User: The target is a UspA-like universal stress protein from Nitrososphaera.

Target sequence: MVEISRFKKILTPVDGSKESLRAVDVAISIARKYDSWLTALYIVHIPFGENRSSYPRTMWYKEFADDVKEDTRKWFEEIQKKGKENKLEIEMKMTETIKSVPSEIVRFAEVDKTDLIVIGSRGRSGVKKLLLGSVASGVLTYAPCPVMVVR

Starting minibinder: SREELREAVEAAIRNPDDPEAQARLQAALEAMFGDDDDDDGDVSLSITNDGRIELSVDDDDEFEIQFKKRQVNLEDVADLFVDYVEDIHERRQ

Co-folded model of the target and the binder:
Amino acid sequence: MVEISRFKKILTPVDGSKESLRAVDVAISIARKYDSWLTALYIVHIPFGENRSSYPRTMWYKEFADDVKEDTRKWFEEIQKKGKENKLEIEMKMTETIKSVPSEIVRFAEVDKTDLIVIGSRGRSGVKKLLLGSVASGVLTYAPCPVMVVR
Amino acid sequence: SREELREAVEAAIRNPDDPEAQARLQAALEAMFGDDDDDDGDVSLSITNDGRIELSVDDDDEFEIQFKKRQVNLEDVADLFVDYVEDIHERRQ
Repeated sequence: MVEISRFKKILTPVDGSKESLRAVDVAISIARKYDSWLTALYIVHIPFGENRSSYPRTMWYKEFADDVKEDTRKWFEEIQKKGKENKLEIEMKMTETIKSVPSEIVRFAEVDKTDLIVIGSRGRSGVKKLLLGSVASGVLTYAPCPVMVVR
Repeated sequence: SREELREAVEAAIRNPDDPEAQARLQAALEAMFGDDDDDDGDVSLSITNDGRIELSVDDDDEFEIQFKKRQVNLEDVADLFVDYVEDIHERRQ
């Protein structure tokens, strides 16, 4: 019987919020079930006009761990621990970009050929008390693949 | 009854305006989870015309799956949903 691979490349954008970390838990469960490659992506928006390249700069976690705030490093380390506890190697990456967060998520998914995005319904912004945060809404609108929104 | 739920989900996604497909989906959910009388753990699924799938399983476990019909394999989406619903049901045993 020919086994058909499904959901082989999963992307879970992260920002350290409880919603994003819950989305990571769901993404891990799915990745274990479908034997998927799982990427946790942290996006840092860089103000336009800093005389920098207009295209994004993506780094592996090991390249930026010492340069981020302690809180950011702690929740990345929590994600790494969750991966180890589930015998799953999680690709942890950061992208610096001048684009909006949802636009960069979509671009990364297109380039990386992501076939499932698992994303939290709300980010770190507590000021917006929406059922669905602006990042998740934008990703749902433009994503090149199915999007699972975790609440 | 996993297979019946999967087929009902596929039919509902394929034709979300069809009242028979919606009724079949609700019947399959009730058959699989119908011995749960507690409102706190009710499982509900709705599918909108734009292809959004919403699952509600008390306040802590909601998720949505959204896709464009020509970009997806409907069997894969249905299986993902069924797998998640079964996982929730197992945790509530």

Model: All structures and binding effects here are predictions from modelled interfaces, not measurements.

User: What happens with Q66I and L80A?

Model: Binder Gln66 touches target Leu140 and pairs backbones with Val147, while binder Leu80 rests against target Phe7, Ile30 and Leu116. Computed binding drops sharply. The variant cannot be placed reliably, so its contacts are unknown, though alanine may leave that hydrophobic patch poorly filled.

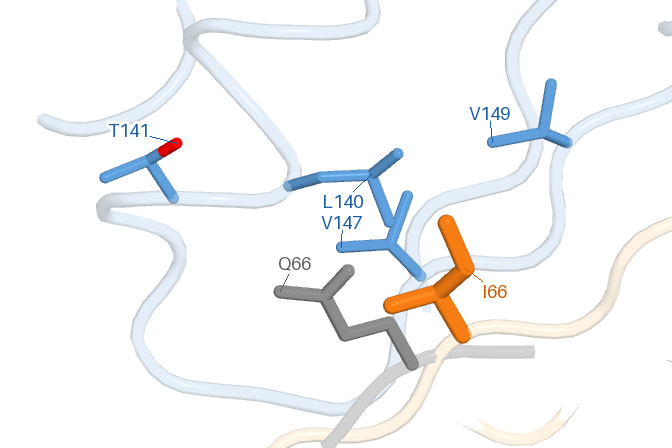
Q66I is overlaid on the earlier pose near target Leu140 and Val147, with the old side chain gray, the new one orange and target residues blue. Only one of the repeated predictions is pictured each time, with dashes for its possible hydrogen bonds; the text goes by what most predictions agree on, which may be fewer bonds.

User: What about D60E and E64M?

Model: Binder Asp60 grazes target Arg151; strand residue Glu64 forms a salt bridge with that arginine and pairs with target Val149. The substitutions are predicted to strengthen binding greatly, and this design becomes the reference. Glu60 remains peripheral, while Met64 keeps the pairing and adds target Leu132 and Leu140. Binder Gln71 gains a hydrogen bond to target Pro144's backbone. Methionine probably suits the leucine patch better than a charge does, although neither substitution is tested alone.

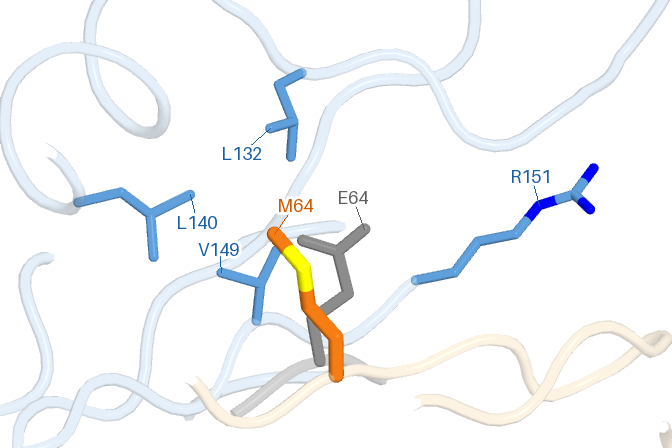
E64M is shown with target Leu132, Leu140, Val149 and Arg151.

User: How do E62D and Q71H fare?

Model: In the binder's loops, Glu62 contacts target Leu130 and Arg151, and Gln71 touches target Cys145 and hydrogen-bonds to the backbone of Ala143 and Pro144. Computed binding is essentially unchanged, so the reference stays. Asp62 adds a salt bridge to Arg151, while His71 lies against Pro144 without the hydrogen bonds. Gain and loss may cancel.

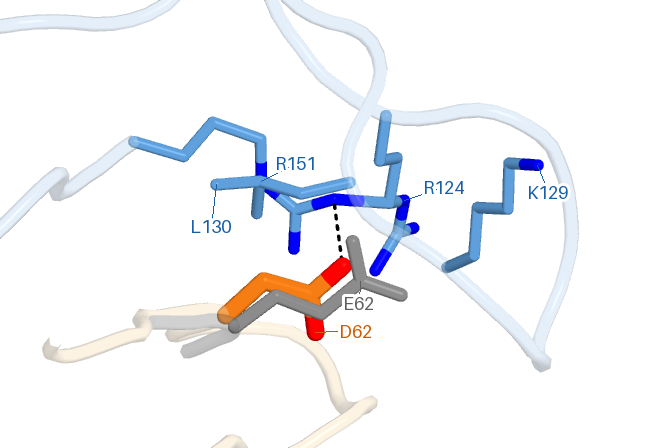
E62D is shown near target Leu130 and Arg151.

User: And M64F, D76F and R91G?

Model: Met64 covers the target's leucine patch, helix residue Asp76 touches target Phe7 and salt-bridges Arg6, and Arg91 has no lasting contact. The calculation strongly disfavors this trial. Phe64 additionally reaches target Arg151, and Phe76 spreads along target Ile4 to Phe7, but the binder shifts. The lost salt bridge or the bulkier rings could be responsible.

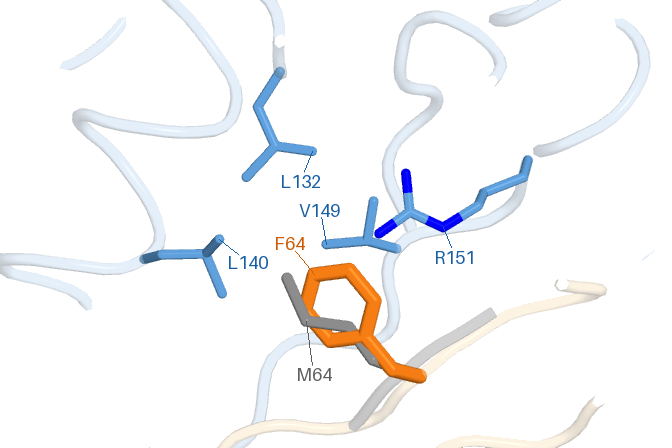
M64F is shown among target Leu132, Leu140, Val149 and Arg151.

User: What do E60D, D61E and R91V do?

Model: Loop residue Glu60 brushes target Arg151; Asp61 and Arg91 have no consistent partners. Computed binding goes far down. Glu61 reaches target Leu130 and Arg151, but binder Glu62 loses its packing against Leu130, and binder Phe63 leaves target Val150. The longer side chain may compete with its neighbor.

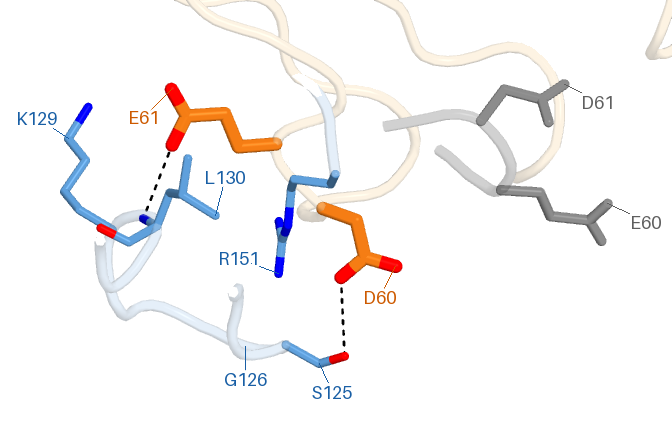
D61E and E60D appear near target Leu130 and Arg151, with the old binder overlaid on the new pose.

User: What follows from Q66S and D83V?

Model: Gln66 lies against target Leu140 and pairs with Val147; helix residue Asp83 touches target Lys33 and hydrogen-bonds to Tyr34. The pair is predicted to weaken binding greatly. In a shifted pose, Ser66 only skims Val147, and Val83 meets target Ser29, Ile30 and Lys33. The new packing apparently cannot replace the lost strand pairing and tyrosine bond.

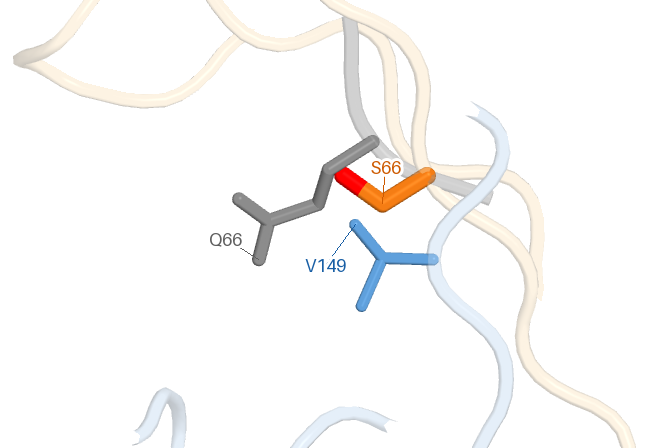
Q66S appears near target Val149, with the old binder overlaid on the new pose.

User: How about F67L and Q71T?

Model: Strand residue Phe67 sits against target Pro146, and Gln71 holds the same target loop at Ala143 to Cys145. Computed binding falls steeply. Neither replacement keeps a stable contact, the binder moves, and its Met64 loses target Leu132. Both smaller side chains may lack the necessary reach.

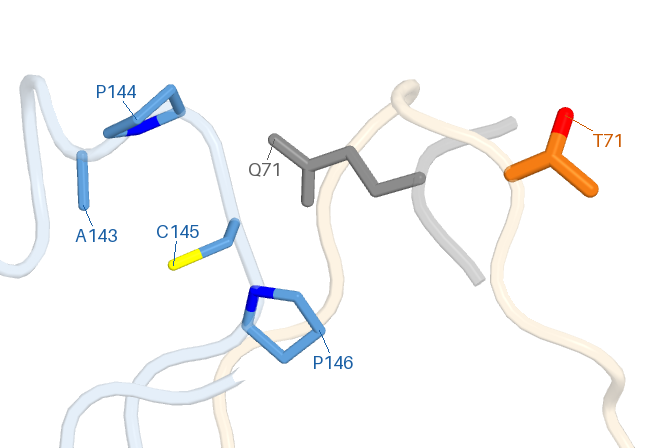
Q71T is shown beside target Ala143 to Pro146.

User: What comes of R52M, E60K and D83E?

Model: Strand residue Arg52 hydrogen-bonds to target Leu140's backbone, Glu60 grazes target Arg151, and Asp83 engages target Lys33 and Tyr34. This trial is heavily disfavored by the calculation. Glu83 salt-bridges Lys33 but lacks the Tyr34 hydrogen bond, Met52 and Lys60 find no partners, and the pose changes. Methionine's inability to replace arginine as a hydrogen-bond donor may contribute.

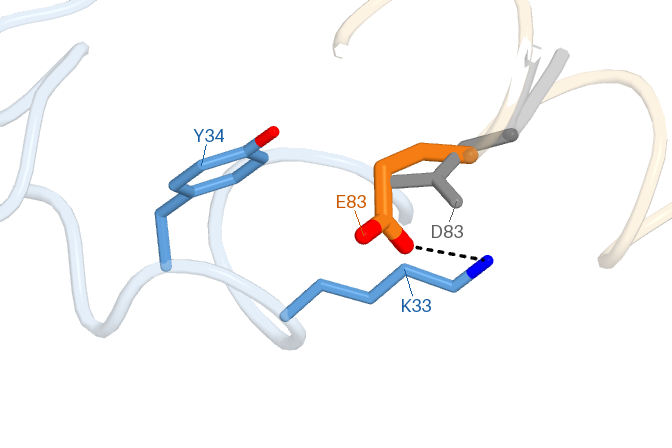
D83E is shown with target Lys33 and Tyr34.

User: And D59S with V77E?

Model: Loop residue Asp59 just reaches target Arg151, and helix residue Val77 brushes target Phe7. Computed binding goes down. Both replacements remain marginal contacts. Binder Lys68 now engages target Ala143 and Cys145, but binder Phe67 and Gln71 lose contacts with that loop. A charge near the target's nonpolar Phe7 and Pro146 may unsettle this region.

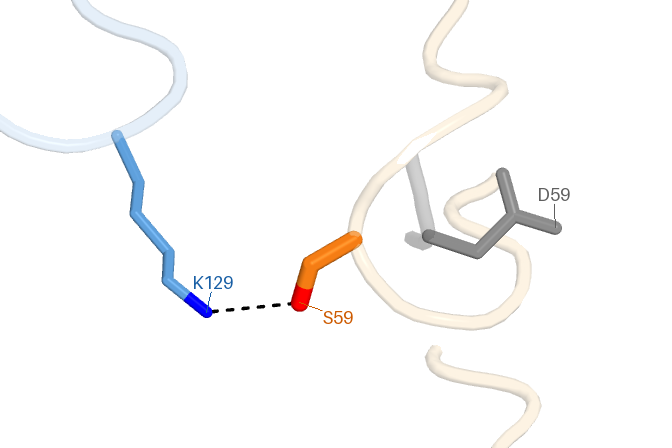
D59S is shown near target Lys129.

User: What about Q26E, D59G and K68R?

Model: Asp59 skims target Arg151, while helix residue Gln26 and loop residue Lys68 have no persistent target contact. Computed binding goes up, and all three substitutions enter the reference. None of the new residues steadily touches the target, so the contacts do not explain the gain.

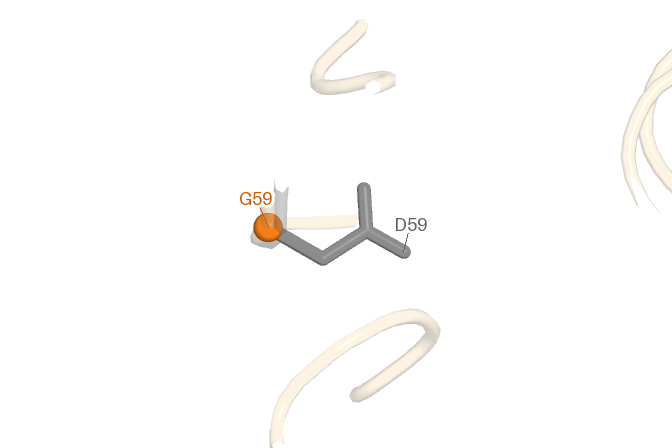
D59G is shown with no target residue close enough to draw.

User: How do I65F and D76Q compare with this reference?

Model: Strand residue Ile65 rests on target Met148, and Asp76 contacts target Arg6 and Phe7. They are predicted to weaken binding substantially when replaced this way. Phe65 adds target Phe7, Leu116, Pro146 and Val147, while Gln76 trades the Arg6 salt bridge for a hydrogen bond to its backbone. Binder Phe63, Gln71 and Val72 lose some packing, suggesting that the ring crowds its neighbors, though the missing charge could also matter.

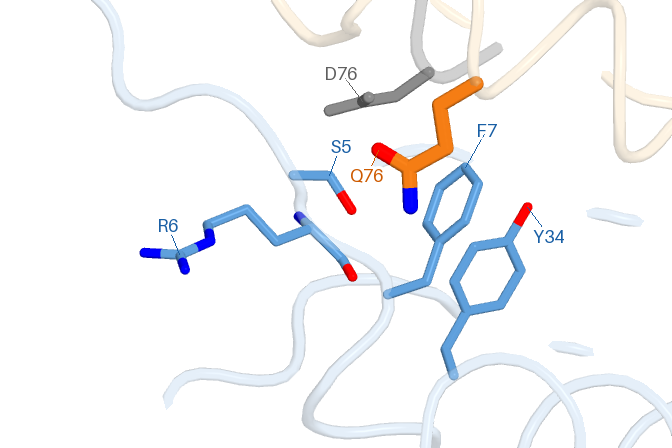
D76Q is shown with target Arg6, Phe7 and Tyr34.

User: What happens with I65W, Q71L and V72F?

Model: Ile65 touches target Met148, Gln71 holds target Ala143 to Cys145, and loop residue Val72 meets target Phe7 and Pro146. The calculation strongly disfavors the combination. No dependable pose emerges. Plausibly the aromatics overfill the space, and leucine's side chain cannot supply glutamine's hydrogen bond.

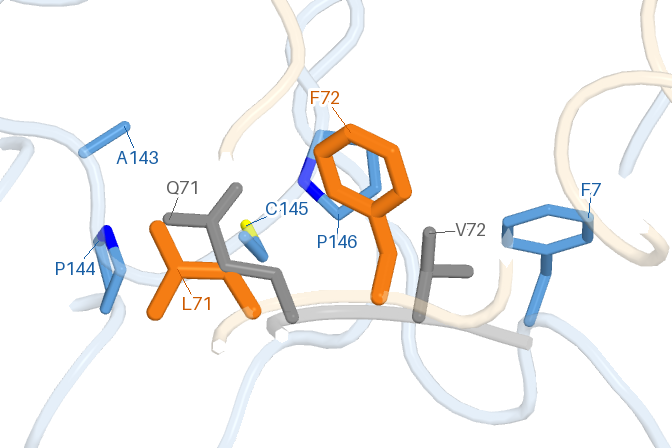
Q71L and V72F are shown with target Phe7 and Ala143 to Pro146.

User: And F67M, V72I and D83A?

Model: Phe67 and Val72 share target Pro146, Val72 also touches target Phe7, and Asp83 engages target Lys33 and Tyr34. Computed binding drops a long way. The placement is too uncertain to assign contacts; altered fit around the proline and removal of the carboxylate are both possible causes.

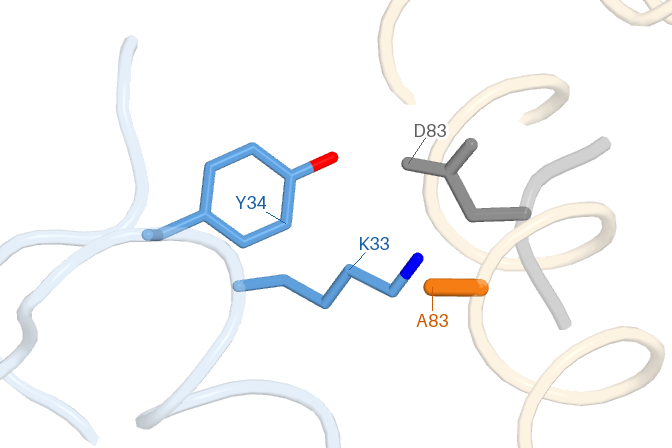
D83A is shown near target Lys33 and Tyr34.

User: What do D83E, Y84F and D87S do?

Model: Along the binder's helix, Asp83 contacts target Lys33 and Tyr34, Tyr84 lies against target Val26 and Met148, and Asp87 grazes target Ser29. The trial is predicted to weaken binding. Glu83 salt-bridges Lys33 but loses Tyr34, Phe84 adds target Ile30, and Ser87 disengages. Binder Leu80 also loses its backbone hydrogen bond to Tyr34, so releasing that tyrosine may outweigh the gains.

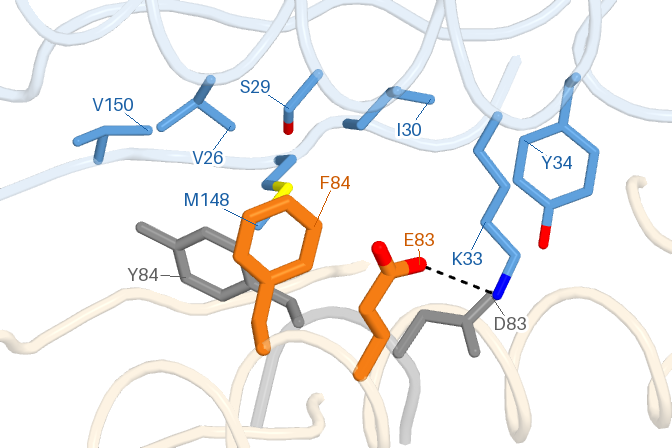
Y84F and D83E are shown with target Val26, Ile30, Lys33, Tyr34 and Met148.

User: How about Q66M, Q71F and V77W?

Model: Gln66 contacts target Leu140 and Val147, Gln71 holds target Ala143 to Cys145, and Val77 brushes target Phe7. Computed binding goes down sharply. Met66 keeps Leu140 without the Val147 pairing, and Phe71 only skims the target loop. Trp77 reaches target Leu116 and Pro146, while binder Val72 loses its packing. Tryptophan may displace that valine, compounding the lost hydrogen bonds.

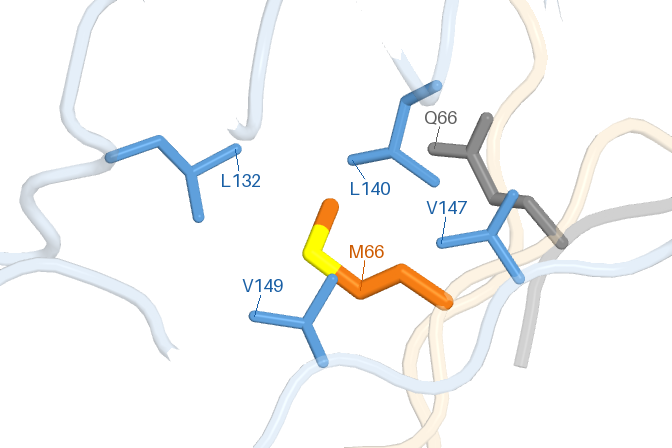
Q66M is shown with target Leu132, Leu140, Val147 and Val149.

User: Which design comes out best overall?

Model: The reference carrying Q26E, D59G, D60E, E64M and K68R does. It is predicted to bind far more strongly than the start, with a confidently modelled interface.

Final sequence: SREELREAVEAAIRNPDDPEAQARLEAALEAMFGDDDDDDGDVSLSITNDGRIELSVDGEDEFMIQFRKRQVNLEDVADLFVDYVEDIHERRQ

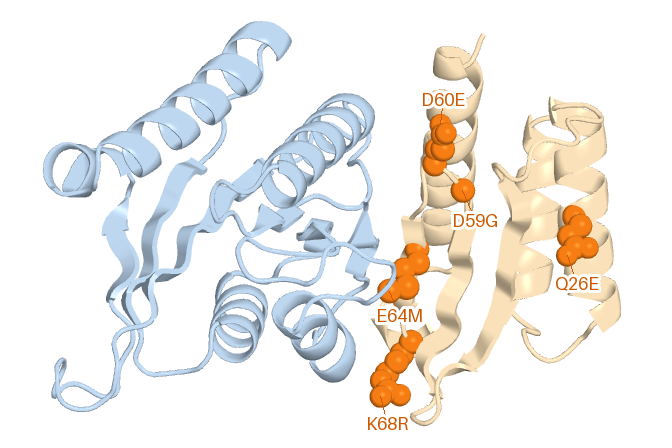
The final complex shows the target in pale blue and the binder in pale orange, with side chains that differ from the start as orange spheres.

User: What does this target want from a binder?

Model: The predictions favor a binder backbone that pairs with target Arg151, Val149 and Val147 through positions 62, 64 and 66. A flexible hydrophobic methionine at 64 appears to suit target Leu132 and Leu140, while nonpolar binder Phe63 and Ile65 cover target Met148. Binder Phe67 and Val72 supply hydrophobic packing around target Pro146, and the long polar side chains of binder Arg52 and Gln71 reach the target's backbone.

On the binder's helix, the predictions favor aspartate at 76 for target Arg6, leucine at 80 for target Phe7, Ile30 and Leu116, aspartate at 83 for target Tyr34, and an aromatic tyrosine at 84 for target Val26 and Met148.

They argue against extra bulk at binder positions 64, 65, 72 and 77, smaller side chains at 66, 67 and 80, and giving up the hydrogen bonds at 66 and 83 for more packing. Because every trial combines substitutions, these individual preferences remain inferences.